Designing a minibinder against an Acinetobacter DUF2750 protein

The target was a DUF2750 domain-containing protein from Acinetobacter.

Target sequence: MDIEKLKAEFEKLKYVEEKLEHLNFDEHLGCYVEKNNGMPVGLAAWVNGAFYGFKQAKDQAVPEGFVLVDKHQLAQLMANMDSFGKKALGDDYVSFADIAEVLDEAQEQK

Starting binder sequence: MSKFSEEEIEKLLNKFLKKFSPEERIAIIAIIEAYVESKKQGEEEKEVEVPKEALIRFKEILKKQ

The predicted pose of the binder on its target:
């Protein structure tokens, strides 16, 4: 799939569109960067991760590609990942649940 | 209240994402975004839509540990 077409489709996704306000796509780096500093960090890193997943799904003749997951199961999966991350990073680790709540709070105050 | 500022979280997230392959990063971000969406939904919704491939990959990451 042409990358410009793929990018256009990706940018129409609800969770991406809300984040694009503060990002640019850097053609030299081939990824999204923060408008403030031109770096692929912070919000840009989030969007770049999501873009790679979107691209991979499209390369595989994309289905509608979603499943319904019980909210308690989702929370359990995040708790499991927190345990893994804590082992990997030790005391420097920030839980994914805390990260998600900060992001949720920021989005709700738009 | 969050224990960390947005800046601290962005720093940790970027540090954490570097440890994962591009496919793994995508799965992690998709799961976090699904969790955020689940918080936006009312209590009447017991389920949330999650990208299927992201869920599969996320579970694979957990099993490797």

All structures and binding outcomes described here were computational predictions, not measurements.

The first variant, P51M, was predicted to impair binding. Pro51, in the binder's strand, had rested against target Phe66, and with methionine the binder could not be placed reliably. Proline restricts the backbone and may have held the strand in shape, though no dependable structure supported this reading. The starting design was kept.

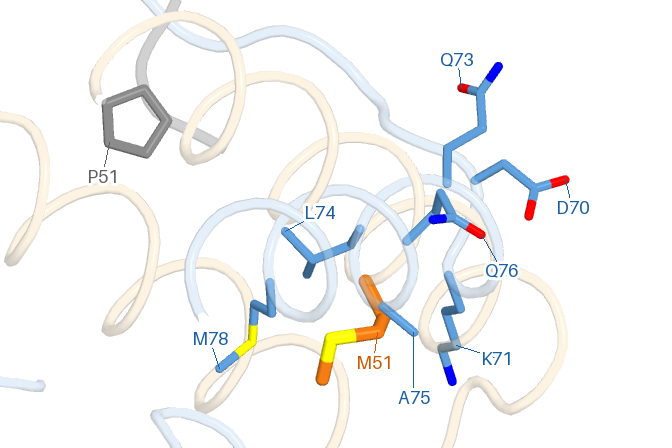
P51M overlaid on the earlier pose near target Lys71, Leu74 and Met78, with the old side chain gray, the new one orange and target residues blue. Only one of the repeated predictions is pictured each time, with dashes for its possible hydrogen bonds; the text follows the consensus of the predictions, so the two can differ.

E49P, in the same strand, left predicted binding about the same. Glu49 had only grazed target Phe66, Val67 and Leu68, whereas proline settled against Phe66 and Leu68. The closer nonpolar contact brought no clear benefit, and the mutation was not retained.

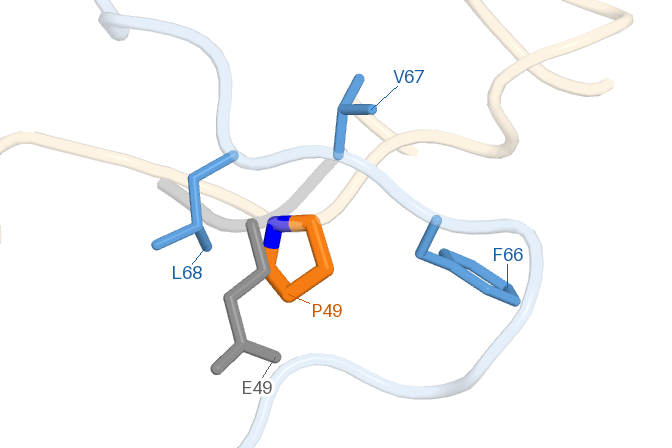
E49P beside target Phe66, Val67 and Leu68.

With E47I, predicted binding hardly moved. Glutamate and isoleucine both lay against target Leu68 and Val69, suggesting that this strand position did not need its charge. New contacts appeared between the binder's N-terminal end and target Asp98, Glu101 and Val102, but the starting design remained the best so far.

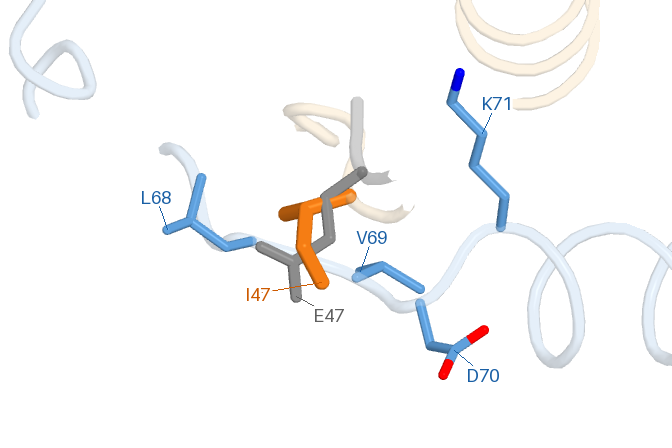
E47I with target Leu68, Val69, Asp70 and Lys71.

The pair K39E/G42W made no appreciable difference to predicted binding and was set aside. In helix 2, Lys39 had brushed target Glu101 and Asp104, while glutamate made no lasting contact. In the following loop, residue 42 kept its hydrogen bond to target Lys71, plausibly because that bond used the binder's backbone. Binder Gln41 lost a hydrogen bond to the same lysine, and Ser2 gained one to target Glu105.

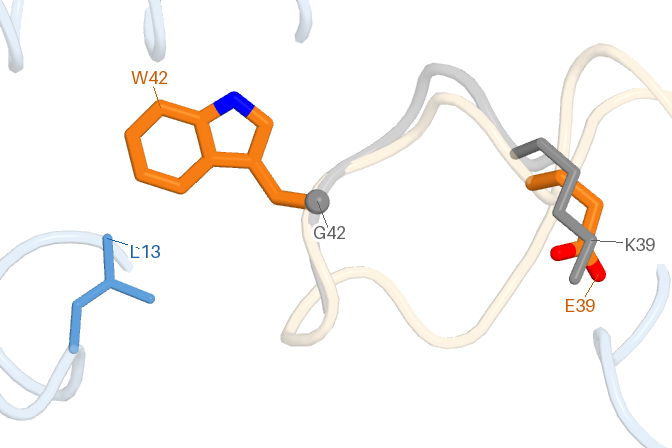
K39E/G42W, with the old binder overlaid on the new pose and the target's Leu13 drawn.

V48Y/P51Y was predicted to impair binding and was dropped. In the strand, Val48 had shared a backbone hydrogen bond with target Val69, and Pro51 had touched target Phe66. No trustworthy arrangement of the new complex emerged. Two bulky rings may have disturbed strand pairing, although losing Pro51 could have been enough, as P51M suggested.

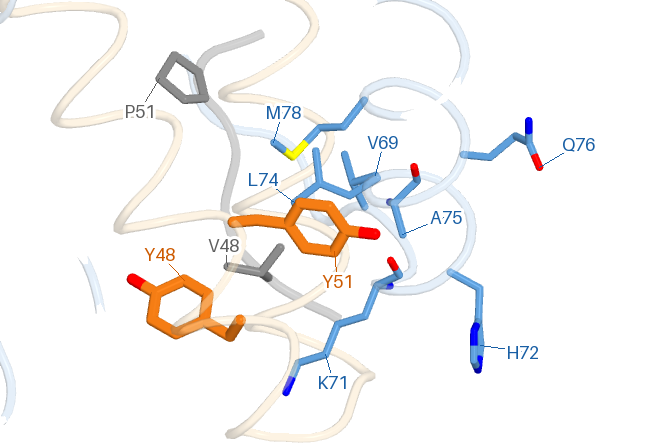
V48Y/P51Y overlaid on the earlier pose near target Val69, Lys71 and Leu74.

For E47Y/Q65L, predicted binding was essentially unchanged. Tyr47 kept the strand's contacts with target Leu68 and Val69 and added Asp70. At the binder's C terminus, leucine reached target Met81 as well as Phe84, which glutamine had already touched. Binder Lys19 gained a salt bridge to target Asp92, but Phe20 lost contact with target Phe84. The variant was not adopted.

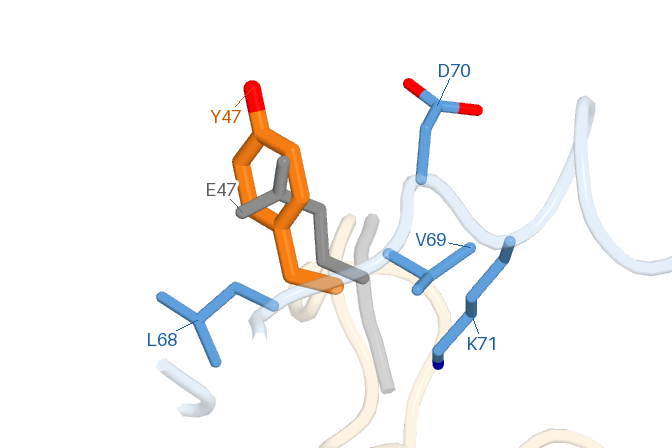
E47Y near target Leu68, Val69 and Asp70, with the old binder overlaid on the new pose.

K19F/Q65L was predicted to improve binding. Lys19, in helix 1, had scarcely reached target Ala88 and Leu89, whereas phenylalanine packed against both. Leu65 again met target Met81 and Phe84. Replacing polar side chains probably covered this hydrophobic surface better, although neither mutation was tested alone and contacts also shifted near the binder's N terminus. This became the best design so far.

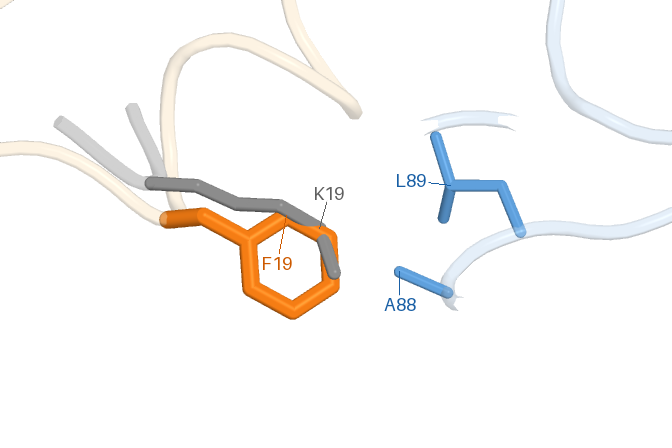
K19F beside target Ala88 and Leu89.

E23Y/G42Q/E45Q had little effect on predicted binding and was not carried forward. Position 23, in helix 2, had no stable target contact as either glutamate or tyrosine. Loop residues 42 and 45 still hydrogen-bonded to target Lys71 through their backbones, which probably explained their tolerance of new side chains.

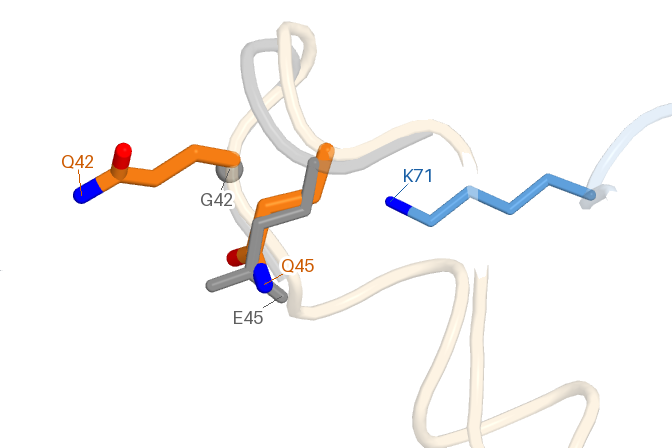
G42Q/E45Q near target Lys71, with the old binder overlaid on the new pose.

Together, M1S/F4Y/K52R were predicted to improve binding, and all three entered the best design so far. Residue 1 still only skimmed target Glu101 and Glu105, and Tyr4, in the N-terminal loop, lay on target Val94 and Asp98 as phenylalanine had. In helix 3, Arg52 preserved lysine's backbone hydrogen bond with target Gly65 and its packing against Val67. These unchanged contacts did not explain the gain.

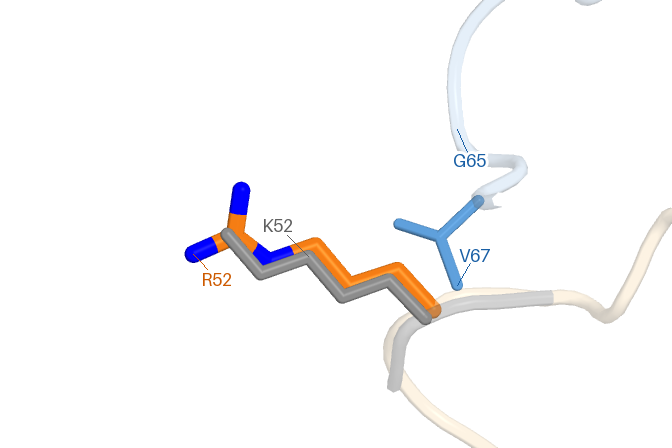
K52R near target Gly65 and Val67, with the old binder overlaid on the new pose.

The combination Y4E/F19D/I61T was predicted to impair binding and was discarded. Glu4 lost tyrosine's contacts with target Val94 and Asp98, perhaps repelled by the aspartate. Phe19 had by now covered target Phe84, Ala88 and Leu89, but Asp19 merely grazed Leu89. In helix 3, Thr61 kept little of isoleucine's contact with target Met81. Despite new contacts elsewhere, each mutation removed nonpolar packing, so any of them could have contributed.

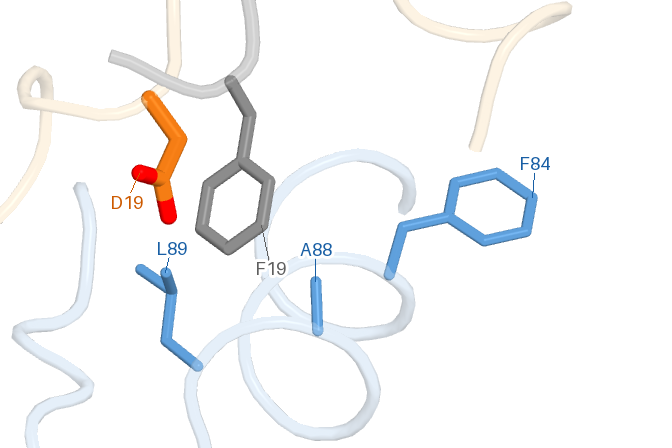
F19D with target Phe84, Ala88 and Leu89.

G42Q/E44W/V48L was predicted to impair binding severely, and the best design so far stood. Previously, Gly42 and Val48 had made backbone hydrogen bonds to target Lys71 and Val69, respectively, while loop residue Glu44 had no steady partner. The new complex was too uncertain to interpret. Since G42Q had been tolerated earlier, suspicion fell on the bulky tryptophan or the loss of valine, whose branched shape favors strands.

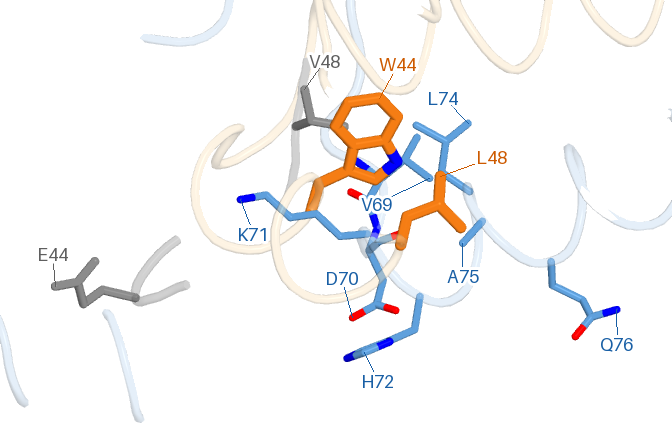
E44W/V48L overlaid on the earlier pose near target Val69, Asp70 and Lys71.

F20M/F58V was predicted to impair binding and was not kept. Loop residue 20 still touched target Phe84, and residue 58 in helix 3 still met target Leu77 and Met81. Nearby packing rearranged: binder Ile31 and Ile61 gained contacts, while Lys59 lost target Leu77 and Leu65 lost target Met81. The aromatic rings may have filled this hydrophobic region better, but their separate contributions were unresolved.

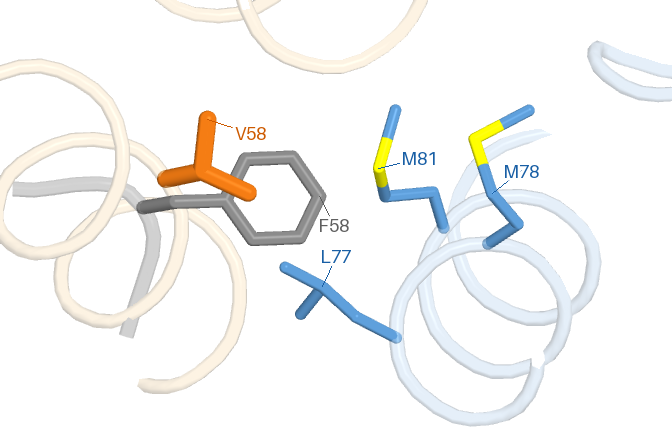
F58V beside target Leu77, Met78 and Met81.

The single mutation K39R was predicted to improve binding. In the best design so far, Lys39 had no persistent target contact. Arginine reached from helix 2 to lie against target Ala100 and form a salt bridge with Asp104, although binder Phe16 lost contact with target Phe96. Its longer reach and broad, positively charged tip probably suited this acidic helix, and it was carried forward.

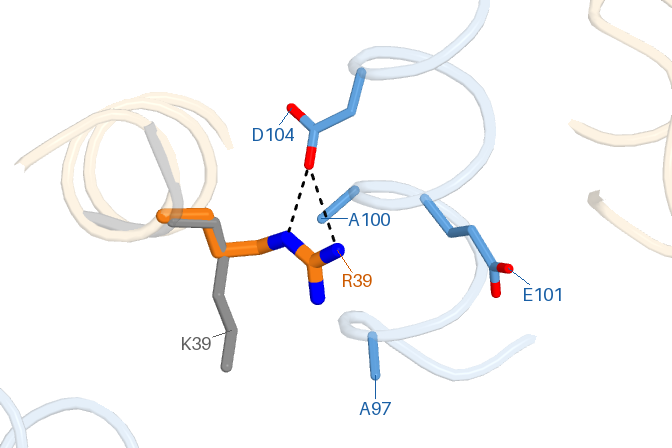
K39R with target Ala97, Ala100, Glu101 and Asp104.

One position along, K40R left predicted binding much as it was. Lys40 had been making only light contact with target Asp104 and Gln107, and arginine formed a salt bridge with the former and packed against the latter. Binder Arg39 already engaged that aspartate, perhaps limiting the benefit, and Phe58 lost contact with target Phe96. Lys40 stayed.

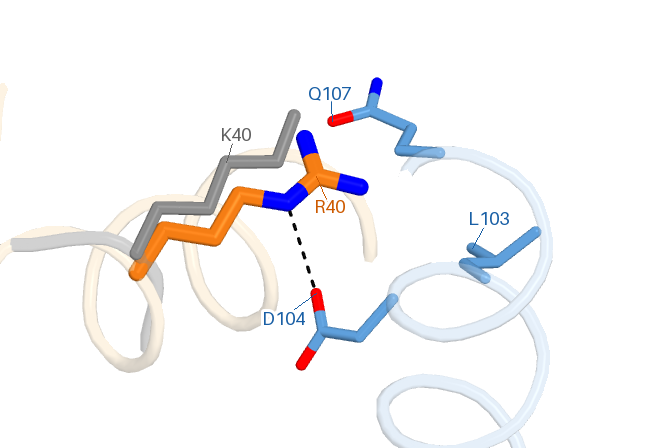
K40R near target Leu103, Asp104 and Gln107.

Shortening a helix 2 side chain with I32V was predicted to impair binding. Isoleucine had touched target Phe96 and Ile99, whereas valine, one carbon smaller, reached only Phe96. Binder Leu13 also lost target Ile99, and Phe58 lost target Phe96, suggesting a loosened hydrophobic cluster. The variant was set aside.

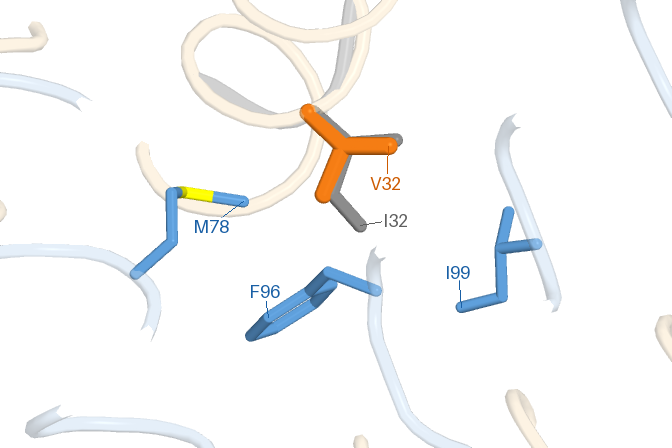
I32V with target Met78, Phe96 and Ile99.

I31M/I32V/V36A, all in helix 2, was predicted to improve binding and became the best design so far. Met31 kept contact with target Met78, Ala36 kept target Ala100 and Leu103, and Val32 again lost target Ile99. Binder Phe16 and Ile28 gained contact with target Phe96, and Tyr35 with target Ala75, while Arg39 lost its salt bridge and its contact with target Ala100. The accompanying mutations may have let the helix settle differently, so that a substitution unfavorable on its own could be accommodated.

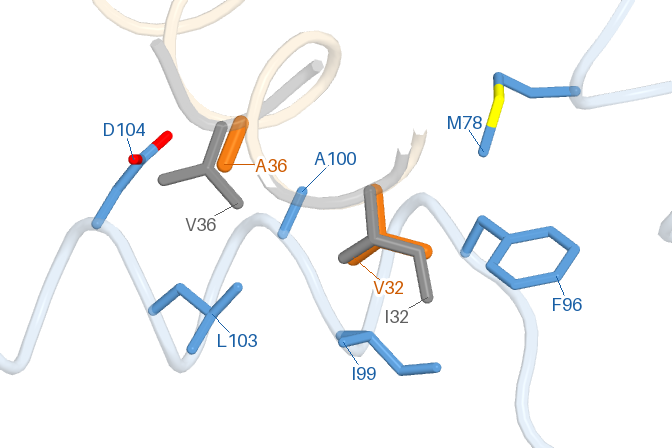
I32V/V36A near target Phe96, Ile99, Ala100 and Leu103.

In helix 1, F19V was predicted to impair binding. Phenylalanine had spanned target Phe84, Ala88 and Leu89, but valine reached only Phe84. This isolated change suggested that the position needed size and reach as well as hydrophobicity. Phe19 was retained.

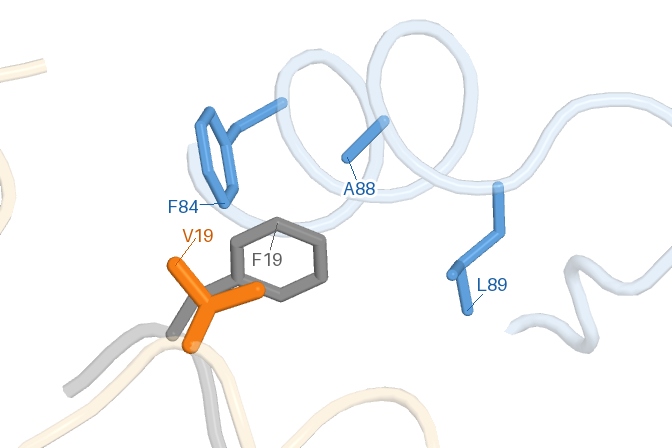
F19V beside target Phe84, Ala88 and Leu89.

The best design overall carried M1S/F4Y/K19F/I31M/I32V/V36A/K39R/K52R/Q65L. It was predicted to bind far better than the starting design, with a confidently modelled interface.

Final binder sequence: SSKYSEEEIEKLLNKFLKFFSPEERIAIIAMVEAYAESRKQGEEEKEVEVPREALIRFKEILKKL

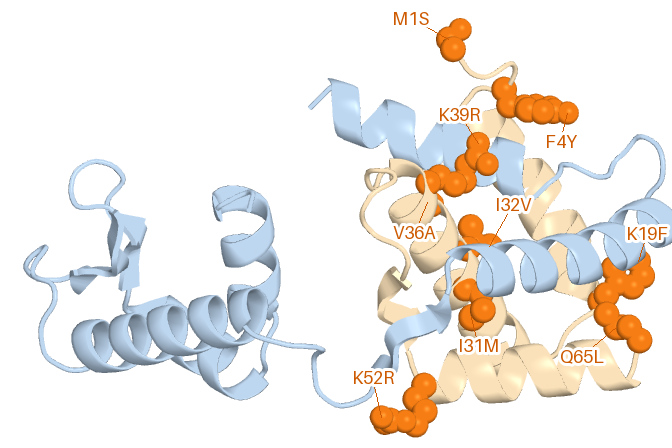
The whole final complex, with the target pale blue, the binder pale orange and side chains that differ from the start as orange spheres.

The predictions favored broad hydrophobic coverage of the target's helices. Binder Phe16, Phe19 and Phe20 covered the patch around target Phe84 and Leu89, with the clearest case for a large aromatic side chain at position 19. Binder Phe58, Ile61, Leu62 and Leu65 surrounded target Met81. In helix 2, Met31, Val32 and Ala36 were favored as a set, packing alongside Tyr35 on the surface formed by target Met78, Phe96 and Ala100. Arginine was preferred to lysine at binder position 39, although its salt bridge did not survive into the final design.

The predictions also favored preserving the binder's strand and its flanking residues, whose backbone paired with target Gly65, Val67, Val69 and Lys71, with Val48 and Pro51 left in place. The changes to avoid were replacing those two residues, shrinking Phe19, and trimming Ile32 alone. On the less direct evidence of combined mutations, the predictions also disfavored acidic side chains at binder positions 4 and 19 and smaller or more polar ones at 20, 58 and 61.